The target is a lipocalin-like domain-containing protein from Acidihalobacter.

Target sequence: MRAWYRGFGLLGLLGALLLGGCAAHNPLLGQWTFERYSGGGDLGSVLGGLAAPFSKGTTVEFTSSTMIVSQGDQKSRIAVDHYDIKGNRVTVWLKSTPSVIRAETYVVSDDGQSISHELAGSGMNEVFTRKPGA

Starting minibinder: MSSRFINRFAKAAGASPDDDREEIKKSYKKLKKQAKKTDEKGSPELKELAKEILKTLKEAFKFEDE

Structure prediction before any mutation:
Amino acid sequence: MRAWYRGFGLLGLLGALLLGGCAAHNPLLGQWTFERYSGGGDLGSVLGGLAAPFSKGTTVEFTSSTMIVSQGDQKSRIAVDHYDIKGNRVTVWLKSTPSVIRAETYVVSDDGQSISHELAGSGMNEVFTRKPGA
Amino acid sequence: MSSRFINRFAKAAGASPDDDREEIKKSYKKLKKQAKKTDEKGSPELKELAKEILKTLKEAFKFEDE
Repeated sequence: MRAWYRGFGLLGLLGALLLGGCAAHNPLLGQWTFERYSGGGDLGSVLGGLAAPFSKGTTVEFTSSTMIVSQGDQKSRIAVDHYDIKGNRVTVWLKSTPSVIRAETYVVSDDGQSISHELAGSGMNEVFTRKPGA
Repeated sequence: MSSRFINRFAKAAGASPDDDREEIKKSYKKLKKQAKKTDEKGSPELKELAKEILKTLKEAFKFEDE
């Protein structure tokens, strides 16, 4: 909204900036395409080589309320309970079932163009790149 | 263990049957061989992930022990 209330300048501006700027920034939001696996040494490299064909074409979209995983003509929608944002480290809390909430932590690269997610504490990471703009 | 990650392999035989089966079998054998050699660093969780993938693929594709 571009409408500013007359007669209330500084406090109104600061309030709008604080509410809009800081609370809304989530670098995980958007669409991401599977790129590769990384990490895990020699075993991780072999497992990654096996796994990559099964993950090719996978996209993940994060919105304010939903994680959408797509592969081929299959689409899964998982409700997001909330995000915990600590700089480039974003934890998404997913409602896997009505009674089970699971956390997944993603690290967003400094340029915002890739994310990584460690699989089961294994040292092996699933890496995605940001999908080019629509 | 991430269920989404493992589930991709459970569905593999139905999704990509004939054209990819031999490539998948080659990769399965390579992973089985590498898992036997065992990388000690990060090894408990990664070994368990590798074993679960091997079991899942063996069951989905009906691979025989060789």

Every structure and outcome here is computed rather than measured, so real binding may differ.

## F9D and S27N

Placed in the starting binder, F9D and S27N shift predicted binding sharply for the worse. Binder F9 starts out against target L50, A51 and F54, and binder S27 against that same leucine. After the swaps, the model cannot place the binder reliably. Burying a charge in this greasy patch is a plausible cause. We keep the starting design as our parent sequence.

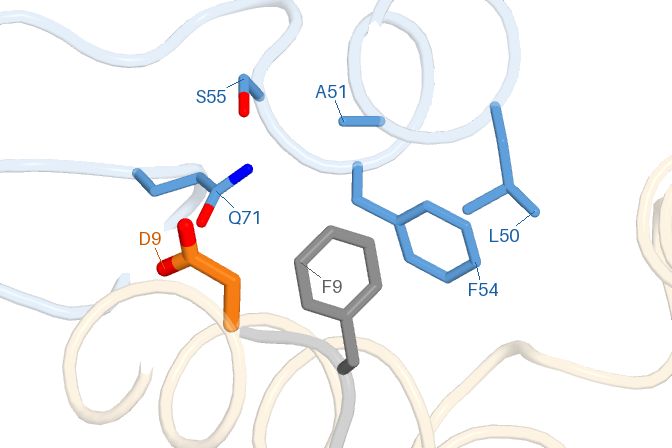
F9D overlaid on the parent's pose, with the old side chain gray, the new one orange, and target residues including L50, A51 and F54 blue. The close-ups each come from a single predicted structure, whose polar contacts are dashed; the discussion ignores those that don't recur across predictions.

## S2R and I24T

For the S2R and I24T variant, the predicted verdict is an improved binder. Binder position 2 gives up a glancing touch on target A120, while the smaller threonine at 24 still meets target F54. Binder A13 and F61 now reach that ring too, although binder R8 loses its hydrogen bonds to target Y37 and S55. Repacking around the ring may help, but we cannot credit either swap alone. Both enter the parent sequence.

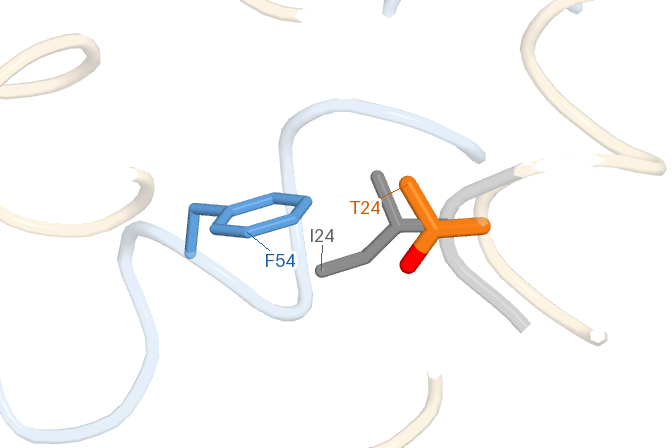
I24T beside target F54.

## A12I and Y28R

Against the target, A12I and Y28R make for a worse predicted binder. Isoleucine keeps alanine's contact with target F54 and adds target Q71, while position 28 stops grazing target L50. Binder F9 also loses that leucine, and binder T24 loses target F54. Perhaps the extra bulk nudges neighboring contacts apart. We keep neither swap.

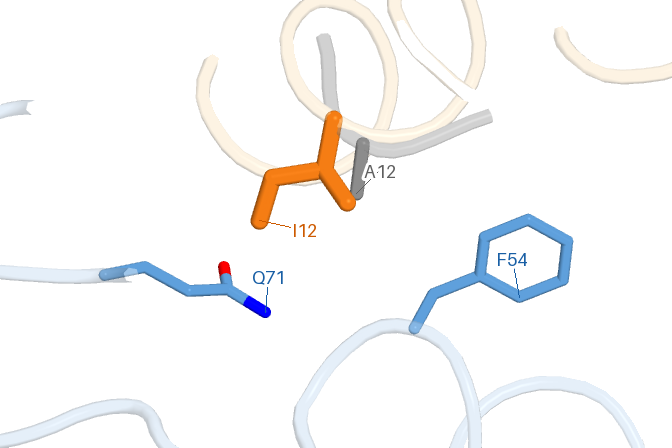
A12I with target F54 and Q71.

## F9Y and E45I

Per the model, F9Y with E45I probably impairs recognition severely. Each new side chain keeps the old partners: target L50, A51 and F54 for position 9, and target G121 and S122 for position 45. Elsewhere, binder A13 and T24 leave target F54, and binder R4 approaches the like-charged target R102. Tyrosine's hydroxyl may be unsettling a nonpolar site. The parent sequence stays.

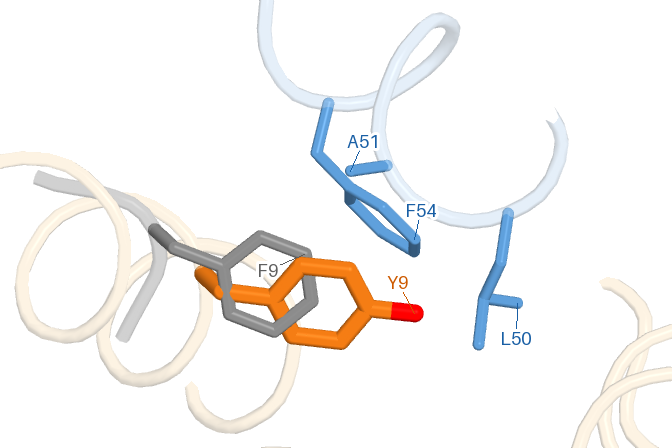
F9Y with target L50, A51 and F54.

## A13V and A35Y

Introduce A13V and A35Y, and what you get is an improvement in predicted binding. Binder position 13 stays on target F54, and position 35 still only brushes target L43. Binder S16 comes onto target F54 as binder F61 leaves it, and binder A50 meets target L43. Valine's larger nonpolar surface may cover the ring better, though the swaps are not separated. Both join the parent sequence.

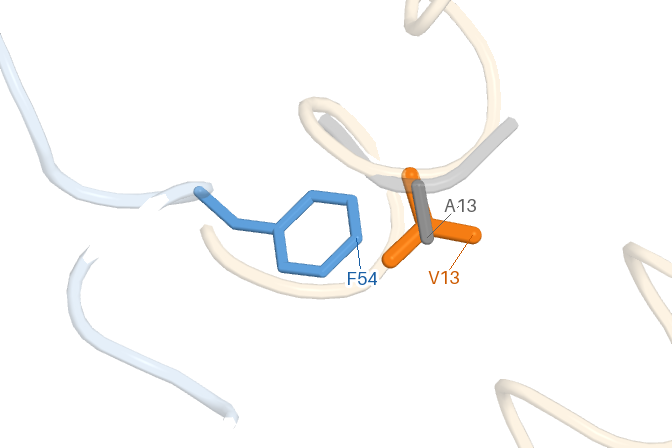
A13V beside target F54.

## F9Y and T38I

With F9Y and T38I, the binder is expected to hold the target far less firmly. In the parent sequence, F9 covers target L50, A51 and F54, and the binder's loop residue T38 rests on target L43. The variant has no trustworthy bound arrangement, so there are no new contacts to explain the loss. We set it aside.

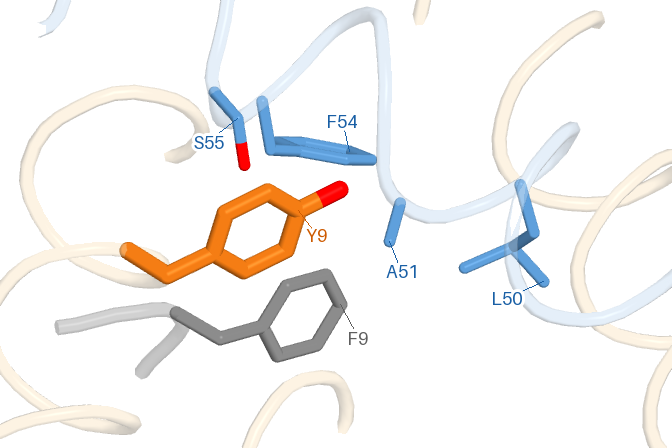
F9Y overlaid on the parent's pose, near target L50, A51, F54 and S55.

## S3Y and L31A

Placed in the parent sequence, S3Y and L31A leave predicted binding about where it was. Binder position 3 loses only a faint touch on target R102. On the binder's second helix, L31 spans target V46, L47 and L50, whereas alanine reaches just the valine. Binder A50 picks up target L47, which may partly compensate. Neither swap is carried forward.

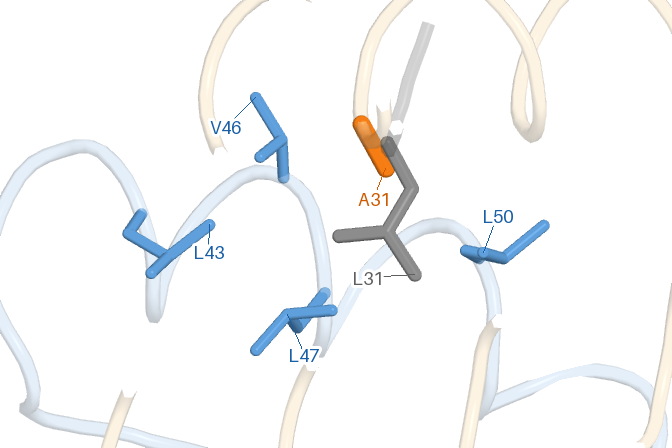
L31A with target L43, V46, L47 and L50.

## K11R and L49I

For K11R with L49I, the computed verdict is a roughly equivalent binder. Arginine, like lysine, merely skims target Q74. On the binder's third helix, isoleucine meets target L47 and L119 just as leucine does. Similar chemistry with the same partners likely explains the tie, and the parent sequence stands.

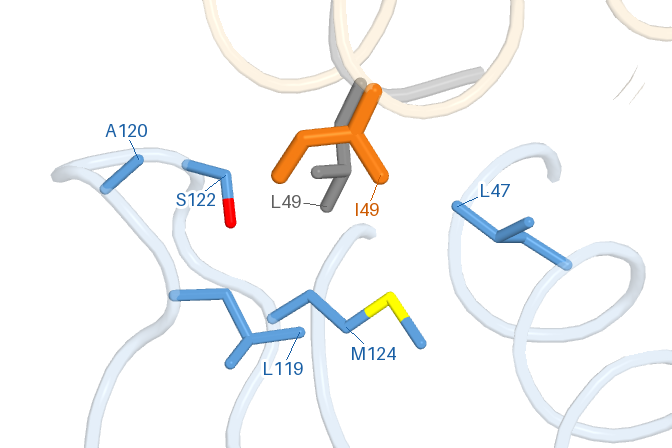
L49I among target residues including L47 and L119.

## R8K and A12R

R8K and A12R make for a worse binder in the prediction. Binder R8 forms a salt bridge with target E126; lysine loses it and only grazes target S55, T58 and V69. Binder position 12 still touches target F54. A positive charge at 8 may be insufficient without arginine's reach, though bulk at 12 could also hurt. We drop both.

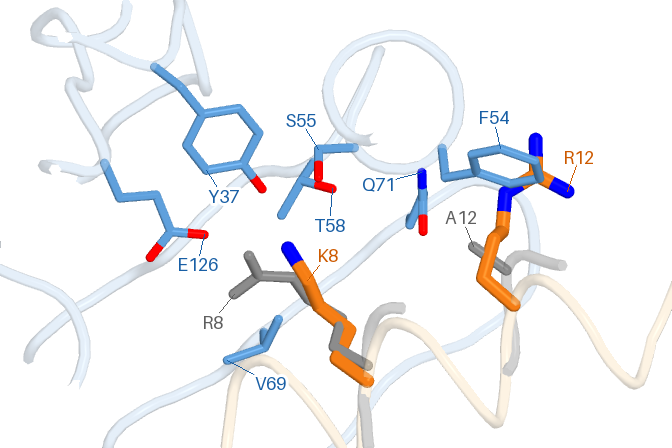
R8K and A12R with target residues including F54, S55 and E126.

## F9Y and T38S

According to the model, F9Y with T38S probably weakens recognition. Tyrosine retains phenylalanine's contacts with target L50, A51 and F54. Serine, lacking threonine's methyl group, scarcely reaches target L43, and binder S16 comes off target F54. Either a poorly accommodated hydroxyl or looser packing could be responsible. The parent sequence is unchanged.

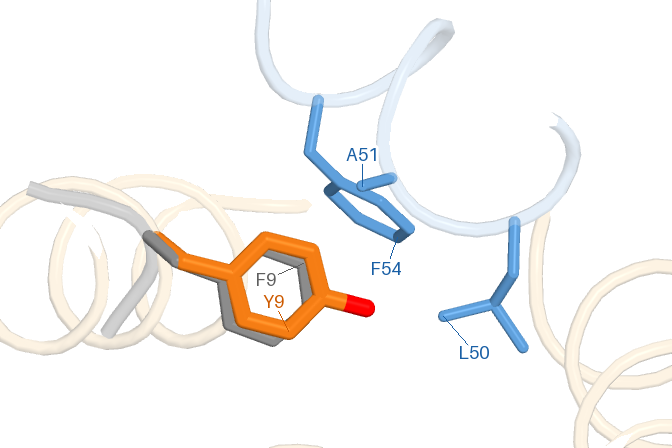
F9Y against target L50, A51 and F54.

## F5W and F9Y

Bring in F5W and F9Y, and you get a decline in predicted binding. Tryptophan keeps binder F5's contacts with target Y37 and L119 and adds a hydrogen bond to the former. Binder Y9, however, loses target L50. Notice that a new hydrogen bond does not guarantee a better variant. We retain both phenylalanines.

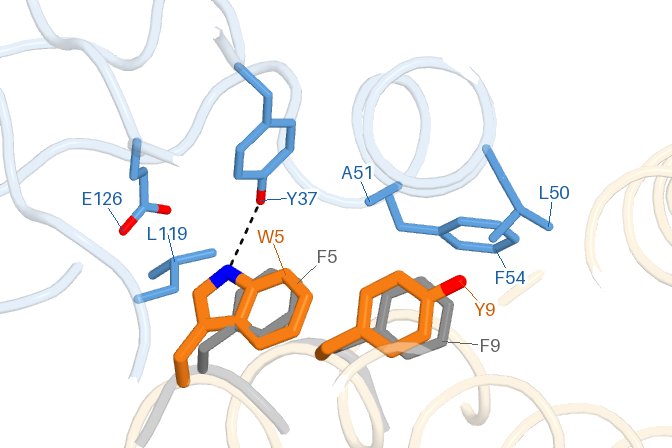
F5W and F9Y with target residues including Y37, L50, F54 and L119.

## R4M and L49Q

With R4M and L49Q, the modelled grip on the target is much weaker. Binder R4 lies against target M67 and pairs with target E104, while binder L49 sits against target L47 and L119. The variant cannot be positioned with confidence. Removing a salt bridge and putting a polar amide among leucines could each be costly, and we take neither swap.

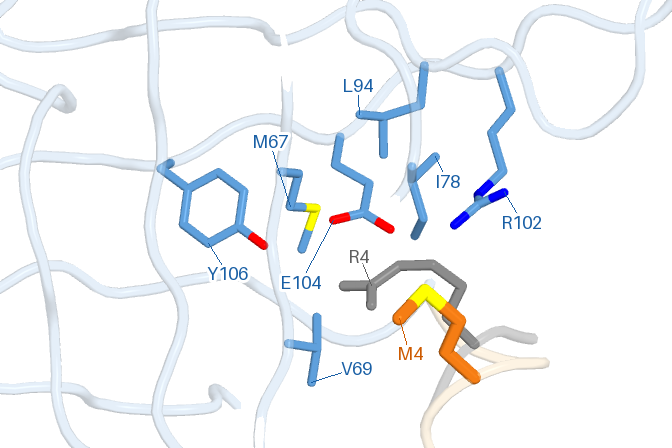
R4M with target residues including M67, R102 and E104.

## R8H and V13I

In the parent sequence, R8H and V13I shift predicted binding unfavorably. Histidine trades the salt bridge to target E126 for hydrogen bonds to target T58 and Q71, and binder R4 takes up that glutamate. Isoleucine stays on target F54, but binder S16 leaves it. The new polar contacts may be a poor substitute, or isoleucine may crowd its neighbor. Both are discarded.

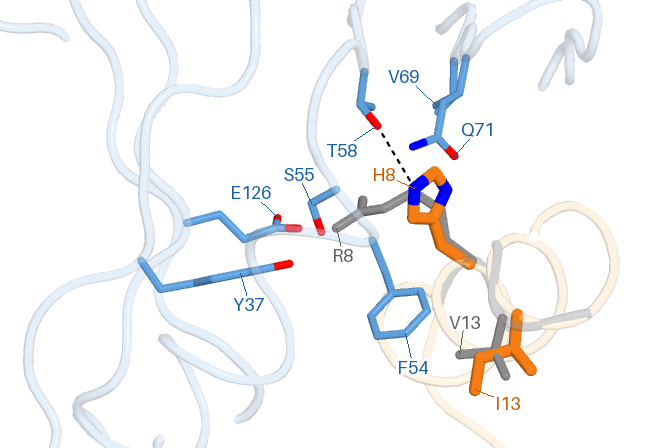
R8H and V13I with target residues including F54, T58, Q71 and E126.

## A12W and S16Y

For A12W with S16Y, the predicted verdict is a badly impaired binder. Both original residues touch target F54. Tryptophan keeps that contact and extends to target Q71, but tyrosine finds no stable partner, and binder F9 loses target A51. This corner seems to have little room for large rings, so we stay with the parent sequence.

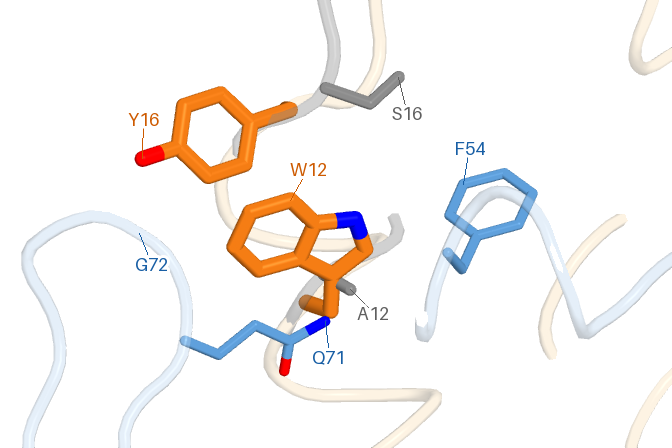
A12W and S16Y with target F54, Q71 and G72.

## F9I and A50E

F9I and A50E make for a far worse predicted binder. They replace the binder's ring on target L50, A51 and F54, and its alanine on target L43, and no dependable complex emerges. Isoleucine may fit the ring's space poorly, and glutamate brings charge to a nonpolar contact. Neither is kept.

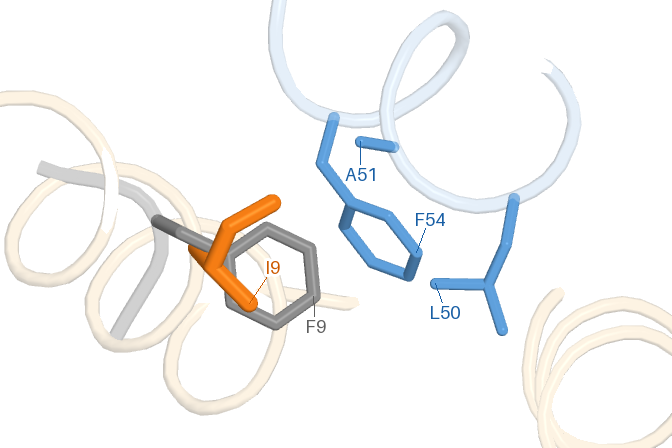
F9I overlaid on the parent's pose, with target L50, A51 and F54.

## R4E and V13I

The model suggests that R4E with V13I probably impairs recognition. Reversing the charge moves binder position 4 from target M67 and E104 to a salt bridge with target R102. Isoleucine again keeps target F54 while binder S16 loses it. The replacement bridge may be worth less, but V13I could share the blame. The parent sequence remains.

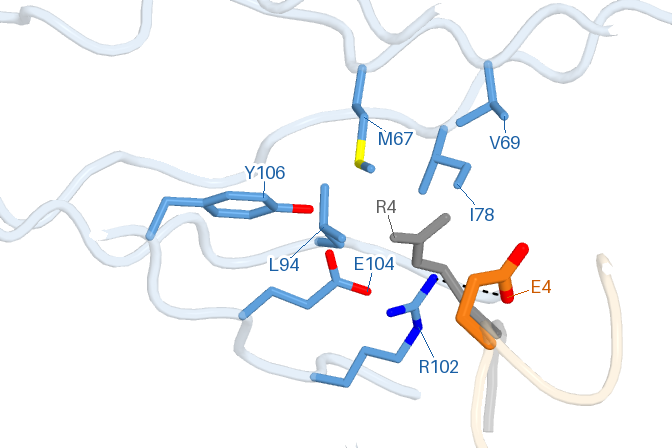
R4E with target residues including M67, R102 and E104.

## F5Y and L49F

Introduce F5Y and L49F, and you get a steep decline in predicted binding. Tyrosine preserves the contacts with target Y37 and L119. Phenylalanine at binder position 49 keeps target L119 but exchanges target L47 for S122, and binder S16 slips off target F54. The ring at 49 may be too bulky, or the hydroxyl at 5 unwelcome. We leave both behind.

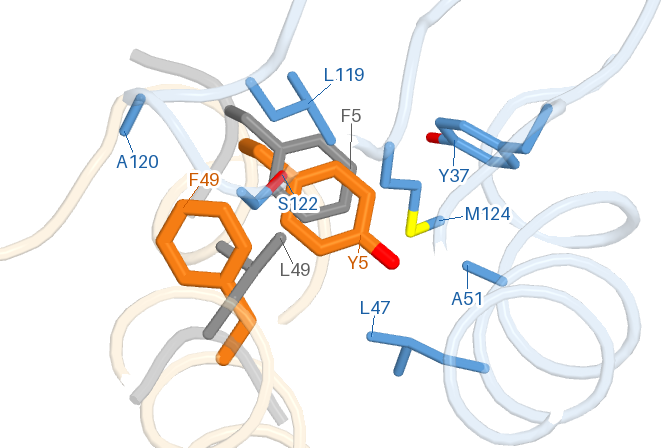
F5Y and L49F with target residues including Y37, L47, L119 and S122.

## What the predictions favor

The best design carries S2R, A13V, I24T and A35Y, and is predicted to bind far better than the start.

Final sequence: MRSRFINRFAKAVGASPDDDREETKKSYKKLKKQYKKTDEKGSPELKELAKEILKTLKEAFKFEDE

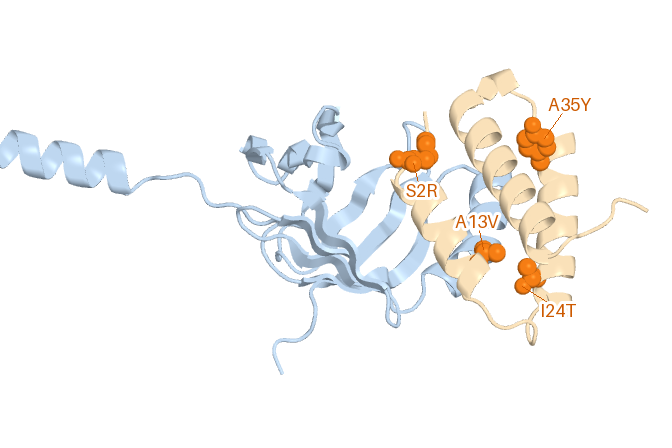
The whole final complex, with the target pale blue, the binder pale orange, and side chains that differ from the start as orange spheres.

So what does this target want? Because the swaps come in pairs, our lessons about single positions are inferences.

On the binder's first helix, the predictions favor phenylalanine at 5, against target Y37 and L119, and at 9, against target L50, A51 and F54. They also favor arginines at 4 and 8, paired with target E104 and E126. Around target F54, they prefer modest side chains: binder A12, V13, S16 and T24.

The binder's other helices cover the target's nonpolar stretch from L43 to L50, with binder L46 also reaching target M124. Here the predictions favor leucine or isoleucine at binder position 49 and retain alanine at 50, while position 31 appears to tolerate trimming.

On the binder, they argue against bulk at 12 and 16, polar or charged groups at 49 and 50, and giving up either salt-bridging arginine. Most consistently, they argue against replacing F9: even tyrosine fares worse in every pairing tried.